Side-chain replacements in a minibinder for UDP-N-acetylmuramate--alanine ligase

The starting design is a 76-residue minibinder that rests four of its strands against strands and neighbouring loops of its target, UDP-N-acetylmuramate--alanine ligase from Pseudomonadota.

Target sequence, possibly a single domain of the enzyme: IEEEIREYLALFHGDTQPGILRRLRETALDWMGQLTQFNPYLTGAVLNGTAGVHSDIHLQVFCDNPKEVAIHLLNAGIQYDVSETRHFAGRGAVETLSFIVRDGDGNAVGLHVALYDTNDLRGAVRADARGRQARANAASVRALLDVG

Starting binder sequence: SEIEYAPDVSESLRRVIEQLAREALDLAKRGKTLGIFAFDLDGRRYRLHYAVDPEEVEFFQFRGGRIVQISRFRLN

Co-folded model of the target and the binder:
Amino acid sequence: IEEEIREYLALFHGDTQPGILRRLRETALDWMGQLTQFNPYLTGAVLNGTAGVHSDIHLQVFCDNPKEVAIHLLNAGIQYDVSETRHFAGRGAVETLSFIVRDGDGNAVGLHVALYDTNDLRGAVRADARGRQARANAASVRALLDVG
Amino acid sequence: SEIEYAPDVSESLRRVIEQLAREALDLAKRGKTLGIFAFDLDGRRYRLHYAVDPEEVEFFQFRGGRIVQISRFRLN
């Protein structure tokens, strides 16, 4: 009962799914802007449109020295967790940096930044067709926000 | 004040969270409204992410590839 009431109040006081999706995409684009030097891409539920109120933002970055991403975050005063997640091509694991950010309304949102090197992007374009709608650069994310 | 915990948060972890909520509020007064507490409890290493809104302290744990809220402490 309380869980049902809590869910009702969230719908009543929260945005509809399209509004939540838009806010998450805007937050993602802002962080992609902050990470622009690392060739950031959006992936997951926020990209494919299935994200809801509790969805996390998943970014992939492609750079020659992934340690620089960690240094960038440390210089910004950001504490993060390090974990391993599956490589998008199935070639083992990659390090992912995970931390909380705030969206435009001040809500806490999980952000995950998977660290790939530049060869991973090149290899994915050459060898793996599985990336067709798996990730989008900032221009593509901007285009999604402008349409809708 | 009101405190909610996810069902799987043990009594010992709840006691630590209540102490850390006070520390998180102090950190937030100094501008650190987001961050991580790391500690050992019952033979397990914890890293709890926190977020402080003026009315609320939330704690999250990294589970299954996403951040999951495990407690919320609302100030009255």

All structures here are computed, and each verdict comes from a predicted interface score rather than a measured affinity.

Binder L34, H49, F60 and I67 gather around target I100. Binder I36 lies against target Q79 and Y80, binder R47 and H49 make polar contacts with target D81, and binder F62 rests on target S83 and H112. Each trial makes one or more replacements in the incumbent, the best binder so far.

Trial 1 is K32R/F60Y/S71A. Binder F60, on strand 4, touches target I100 and A108, while K32 and S71 have no lasting contact. The variant is superior by the score and becomes the incumbent. Y60 keeps both partners, as suits another aromatic ring, and R32 and A71 make no steady contact. The contacts do not explain the gain, and no single replacement can be credited.

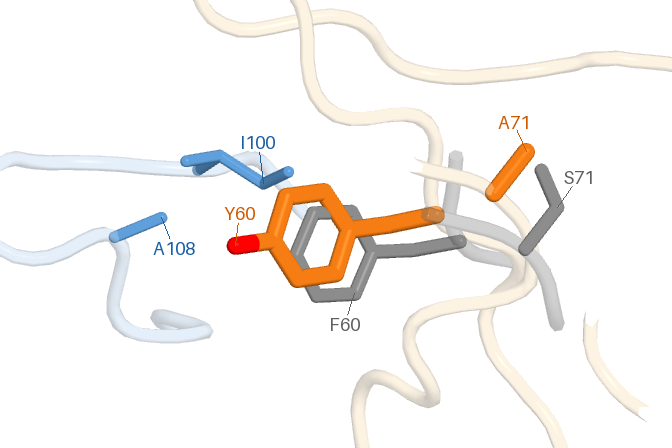
F60Y and S71A with target I100 and A108, showing old side chains in gray, new ones in orange and target residues in blue. The close-ups each come from a single predicted structure, whose polar contacts are dashed; the text goes by what most predictions agree on, which may be fewer bonds.

Trial 2 makes I67Q on strand 5. In the incumbent, I67 lies against target V109 and G110 and has a backbone hydrogen bond to target D56. By the score, the result is inferior. Glutamine keeps that bond and touches target D56, I100 and G110, while binder F62 also reaches target I100. A polar amide probably suits this largely nonpolar patch less well than a hydrocarbon does.

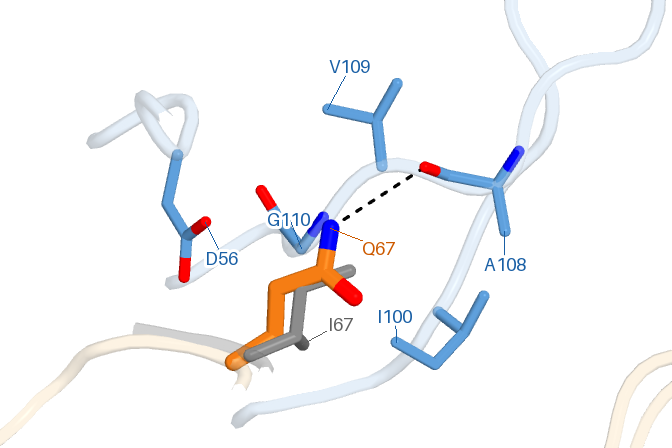
I67Q beside target D56, I100, V109 and G110.

Trial 3 tries I67L, replacing the same isoleucine over target V109 and G110. This proves superior by the score, so L67 joins R32, Y60 and A71 in the incumbent. Leucine retains the earlier contacts and adds target I100. It branches farther from the backbone than isoleucine, which may let it fit the patch better while staying nonpolar.

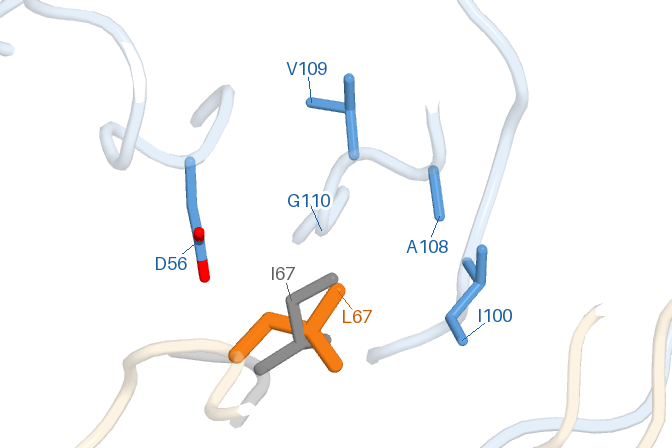
I67L beside target D56, I100, V109 and G110.

Trial 4, Q69L, changes a strand 5 residue with no regular target partner. The variant is markedly inferior by the score. L69 finds no partner either, but contacts shift elsewhere: binder F62 leaves target F99 and G110 for S83, and binder G65 loses its backbone hydrogen bond to target H112. The cost may be indirect, though its link to the leucine is unclear.

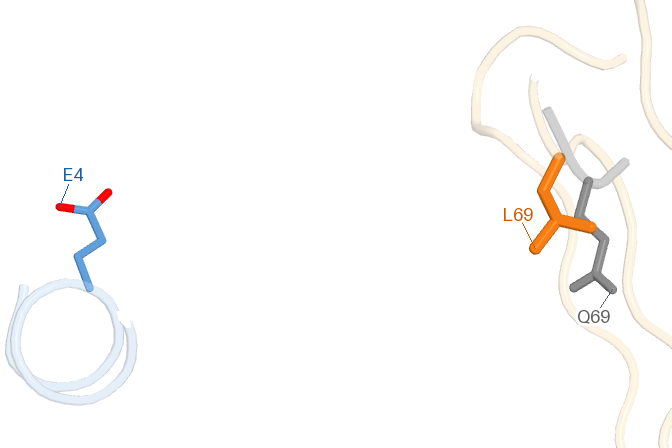
Q69L, shown with target E4.

Trial 5 combines that replacement with two more as D53S/E56A/Q69L. None of the original residues holds a contact with the target. The score is essentially unchanged, and the incumbent stays. S53 just grazes target R102, while A56 and L69 remain unengaged. Leucine at binder position 69 is therefore not always costly, and these contacts do not show why the context matters.

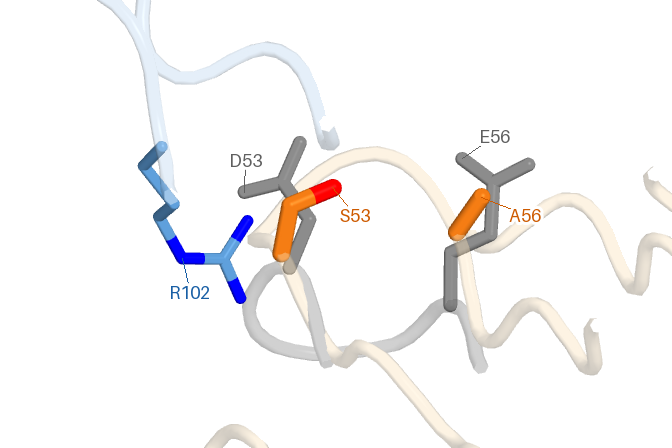
D53S and E56A with target R102.

Trial 6 is R47A/L67Q/R74V. Binder R47, on strand 3, forms a salt bridge with target D81 and a hydrogen bond to the backbone of target Y80. Binder L67 covers target I100, V109 and G110, and binder R74 has no steady partner. This combination is far inferior by the score. The binder docks differently, with A47 disengaged and Q67 meeting target L74, G77 and the backbone of I78. Losing a polar anchor and a nonpolar contact together plausibly undoes the original arrangement.

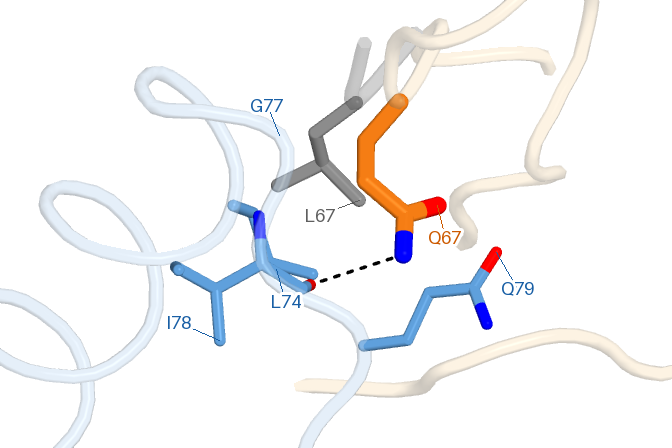
L67Q near target L74, G77, I78 and Q79, with the earlier binder overlaid on the variant's pose.

Trial 7 introduces A21V/E56A/G65H. Binder A21, in the helix, and E56 lack stable target contacts, whereas loop residue G65 bonds through its backbone to target H112. The score comes out about level, so nothing is carried forward. H65 preserves the bond and also leans on target T85, an added contact that brings no evident benefit in this combination.

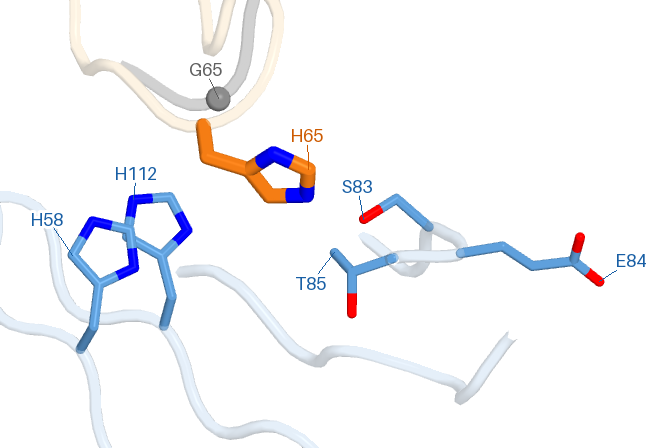
G65H among target H58, S83, T85 and H112.

Trial 8, D42E/D53S/G65H, again replaces the glycine bonded to target H112, now alongside two binder aspartates without steady partners. The variant is comparable by the score, leaving the incumbent in place. H65 again touches target T85 and keeps its bond, while E42 and S53 stay unengaged. Histidine is presumably tolerated because the bond uses the backbone.

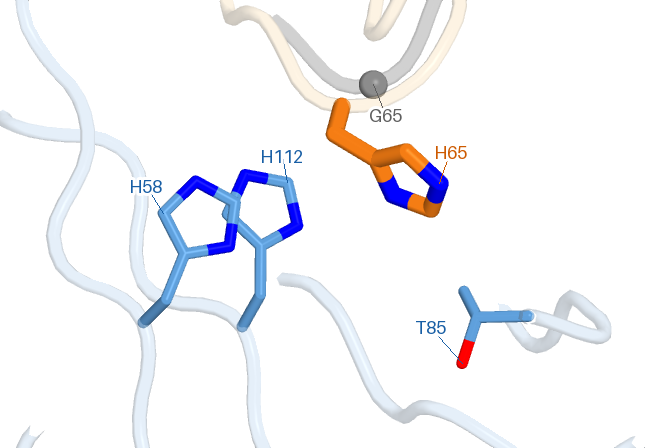
G65H with target H58, T85 and H112.

Trial 9 makes F62N on strand 4, where the phenylalanine spreads over target S98, F99, G110 and H112. The score hardly moves, and F62 is retained. Asparagine hydrogen-bonds to target S98, and binder R66 gains a bond to the backbone of target H54, while binder R47 and H49 lose their hydrogen bonds to target Y80 and D81, respectively. The new contacts may roughly offset the lost ring and bonds.

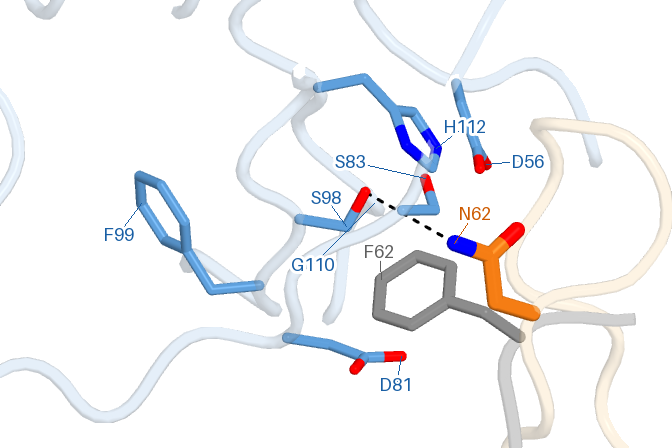
F62N with target S98, F99, G110 and H112.

Trial 10, R47Y, replaces the arginine that holds target D81 and the backbone of Y80. It is inferior by a wide margin on the score. Tyrosine rests against target D81 but supplies neither the salt bridge nor the hydrogen bond. As a lone replacement, this is the clearest sign that the site favors arginine's positive charge and hydrogen-bond donors over bulk alone.

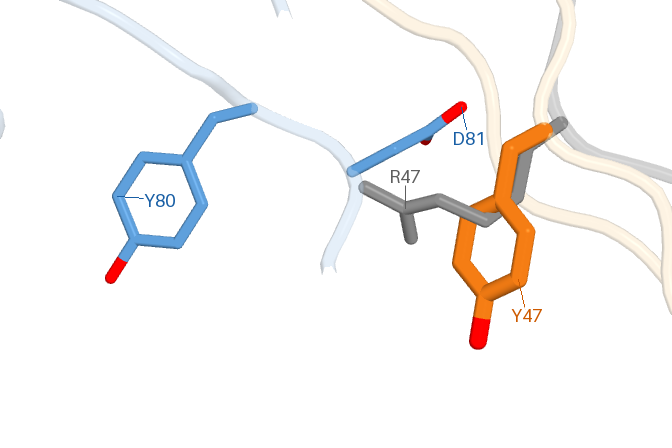
R47Y next to target Y80 and D81.

Trial 11 is R32Y/L34Y/H49W. Binder R32 only brushes target Q79, and L34 sits on target I100, V101 and R102. Binder H49 hydrogen-bonds to target D81 and touches target I100. By the score this is greatly inferior. The prediction cannot place the binder reliably, so no new contacts can be read. Two larger rings may crowd the surface around target I100, but their effects are not separated.

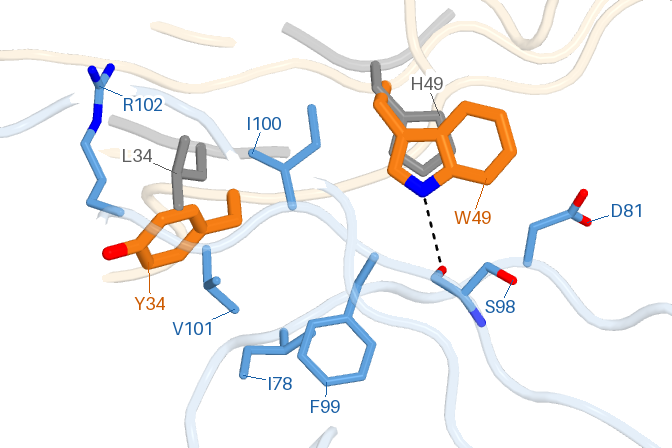
H49W and L34Y with target D81, I100, V101 and R102.

Trial 12 tests I36P/R66Y/R72K. Binder I36, on strand 2, touches target Q79 and Y80 and makes a backbone hydrogen bond to the former. Binder R66 skims target H54 and D56, and R72 has no lasting contact. The variant ranks as inferior by the score. P36 still touches target Q79 but loses the bond and target Y80. Y66 makes only glancing contacts and K72 no steady ones. Proline lacks a backbone NH, a likely liability here even though binder D53 gains a salt bridge to target R102.

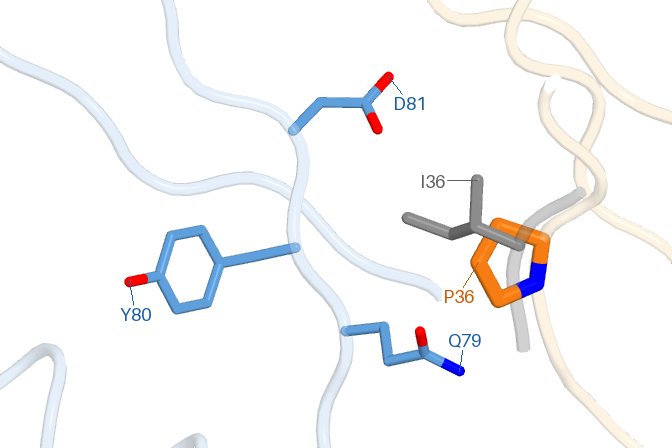
I36P alongside target Q79, Y80 and D81.

Trial 13 is L34Y/Y60F/G65V. Binder L34 contacts target I100 through R102, Y60 covers target I100 and A108, and G65 bonds to target H112. The result is substantially inferior by the score. Y34 hydrogen-bonds to target R102 but leaves V101, F60 keeps the same partners, and V65 adds packing against target H58 and H112. However, backbone bonds vanish from binder T33 and V52 to target R102, and from binder I36 to target Q79. The added bulk may push these backbones out of alignment.

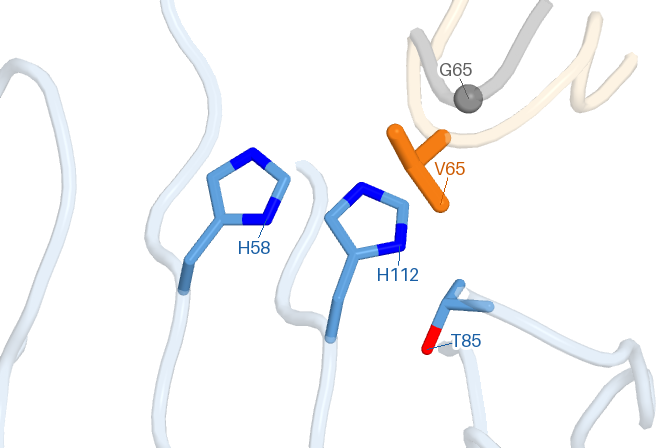
G65V near target H58, T85 and H112.

Trial 14 applies L34Y/I36W/Q69R. On strand 2, L34 meets target I100 through R102 and I36 meets target Q79 and Y80, while binder Q69 has no regular partner. The score rates this far inferior, and no dependable docking emerges. Two large aromatics may not fit along that strand. All three variants containing Y34 fare badly, though none isolates it.

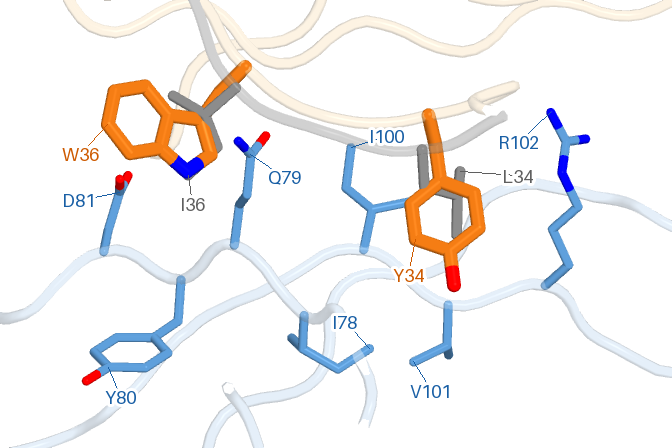
I36W and L34Y with target Q79, Y80, I100 and R102.

Trial 15, G64D, alters a loop glycine that makes no sustained target contact. The variant is roughly tied with the incumbent by the score and is not adopted. Aspartate also stays clear of the target, which probably explains why its charge matters little.

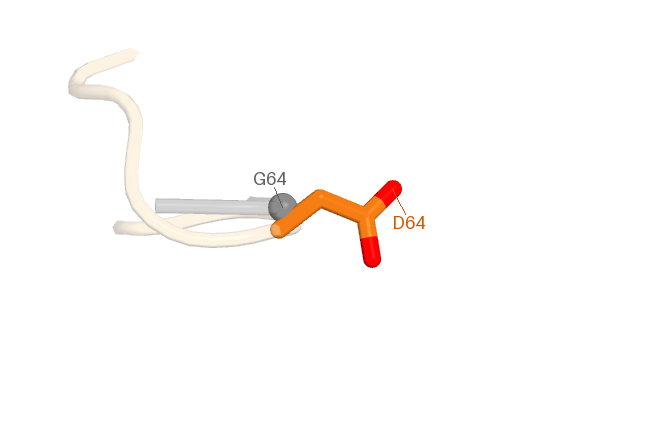
G64D, with no target residue near enough to draw.

Trial 16 is R32Y/V52D/L67H. Binder R32 lightly touches target Q79, V52 has a backbone bond to target R102, and L67 bonds to target D56 while covering target I100, V109 and G110. This set is sharply inferior by the score, and the binder's placement is too uncertain to assign contacts. A polar residue at binder position 67 is a plausible contributor, as with glutamine, and aspartate is a poor strand former, but neither is tested alone.

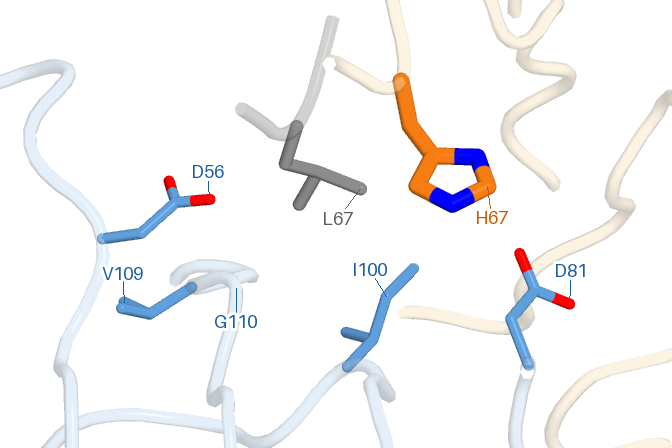
L67H with target D56, I100, V109 and G110, the variant overlaid on the incumbent's pose.

The best design overall is the incumbent from trial 3, carrying K32R/F60Y/I67L/S71A. It is far superior to the starting design by the score, and its interface is predicted with confidence.

Final binder sequence: SEIEYAPDVSESLRRVIEQLAREALDLAKRGRTLGIFAFDLDGRRYRLHYAVDPEEVEFYQFRGGRLVQIARFRLN

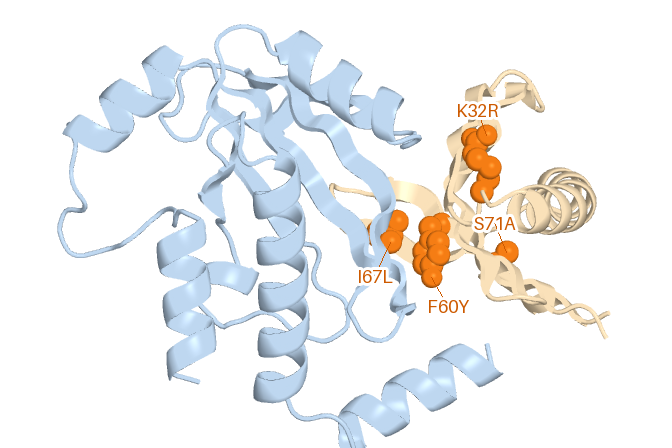
The final complex, with the target in pale blue, the binder in pale orange and side chains that differ from the start as orange spheres.

The predictions favor a binder that surrounds target I100 with L34, H49, Y60 and L67. At binder position 67, leucine is preferred to isoleucine, and isoleucine to glutamine. An aromatic ring at position 60 covers target I100 and A108, although tyrosine's own advantage is unproven. Beside this patch, target D81 is best served by arginine at binder position 47, supported by a hydrogen bond from H49.

Backbone hydrogen bonds complete the modelled interface, joining binder T33 and V52 to target R102, I36 to target Q79, G65 to target H112, and L67 to target D56. Binder position 62 accepts asparagine, 64 aspartate and 65 histidine, without gain. The predictions argue against removing R47 or making position 67 polar, and they call for caution with Q69L. On the weaker evidence of combined replacements, they also disfavor proline at binder position 36 and larger aromatics at 34, 36 and 49, where side chains of the original size appear to leave room for the backbones to meet.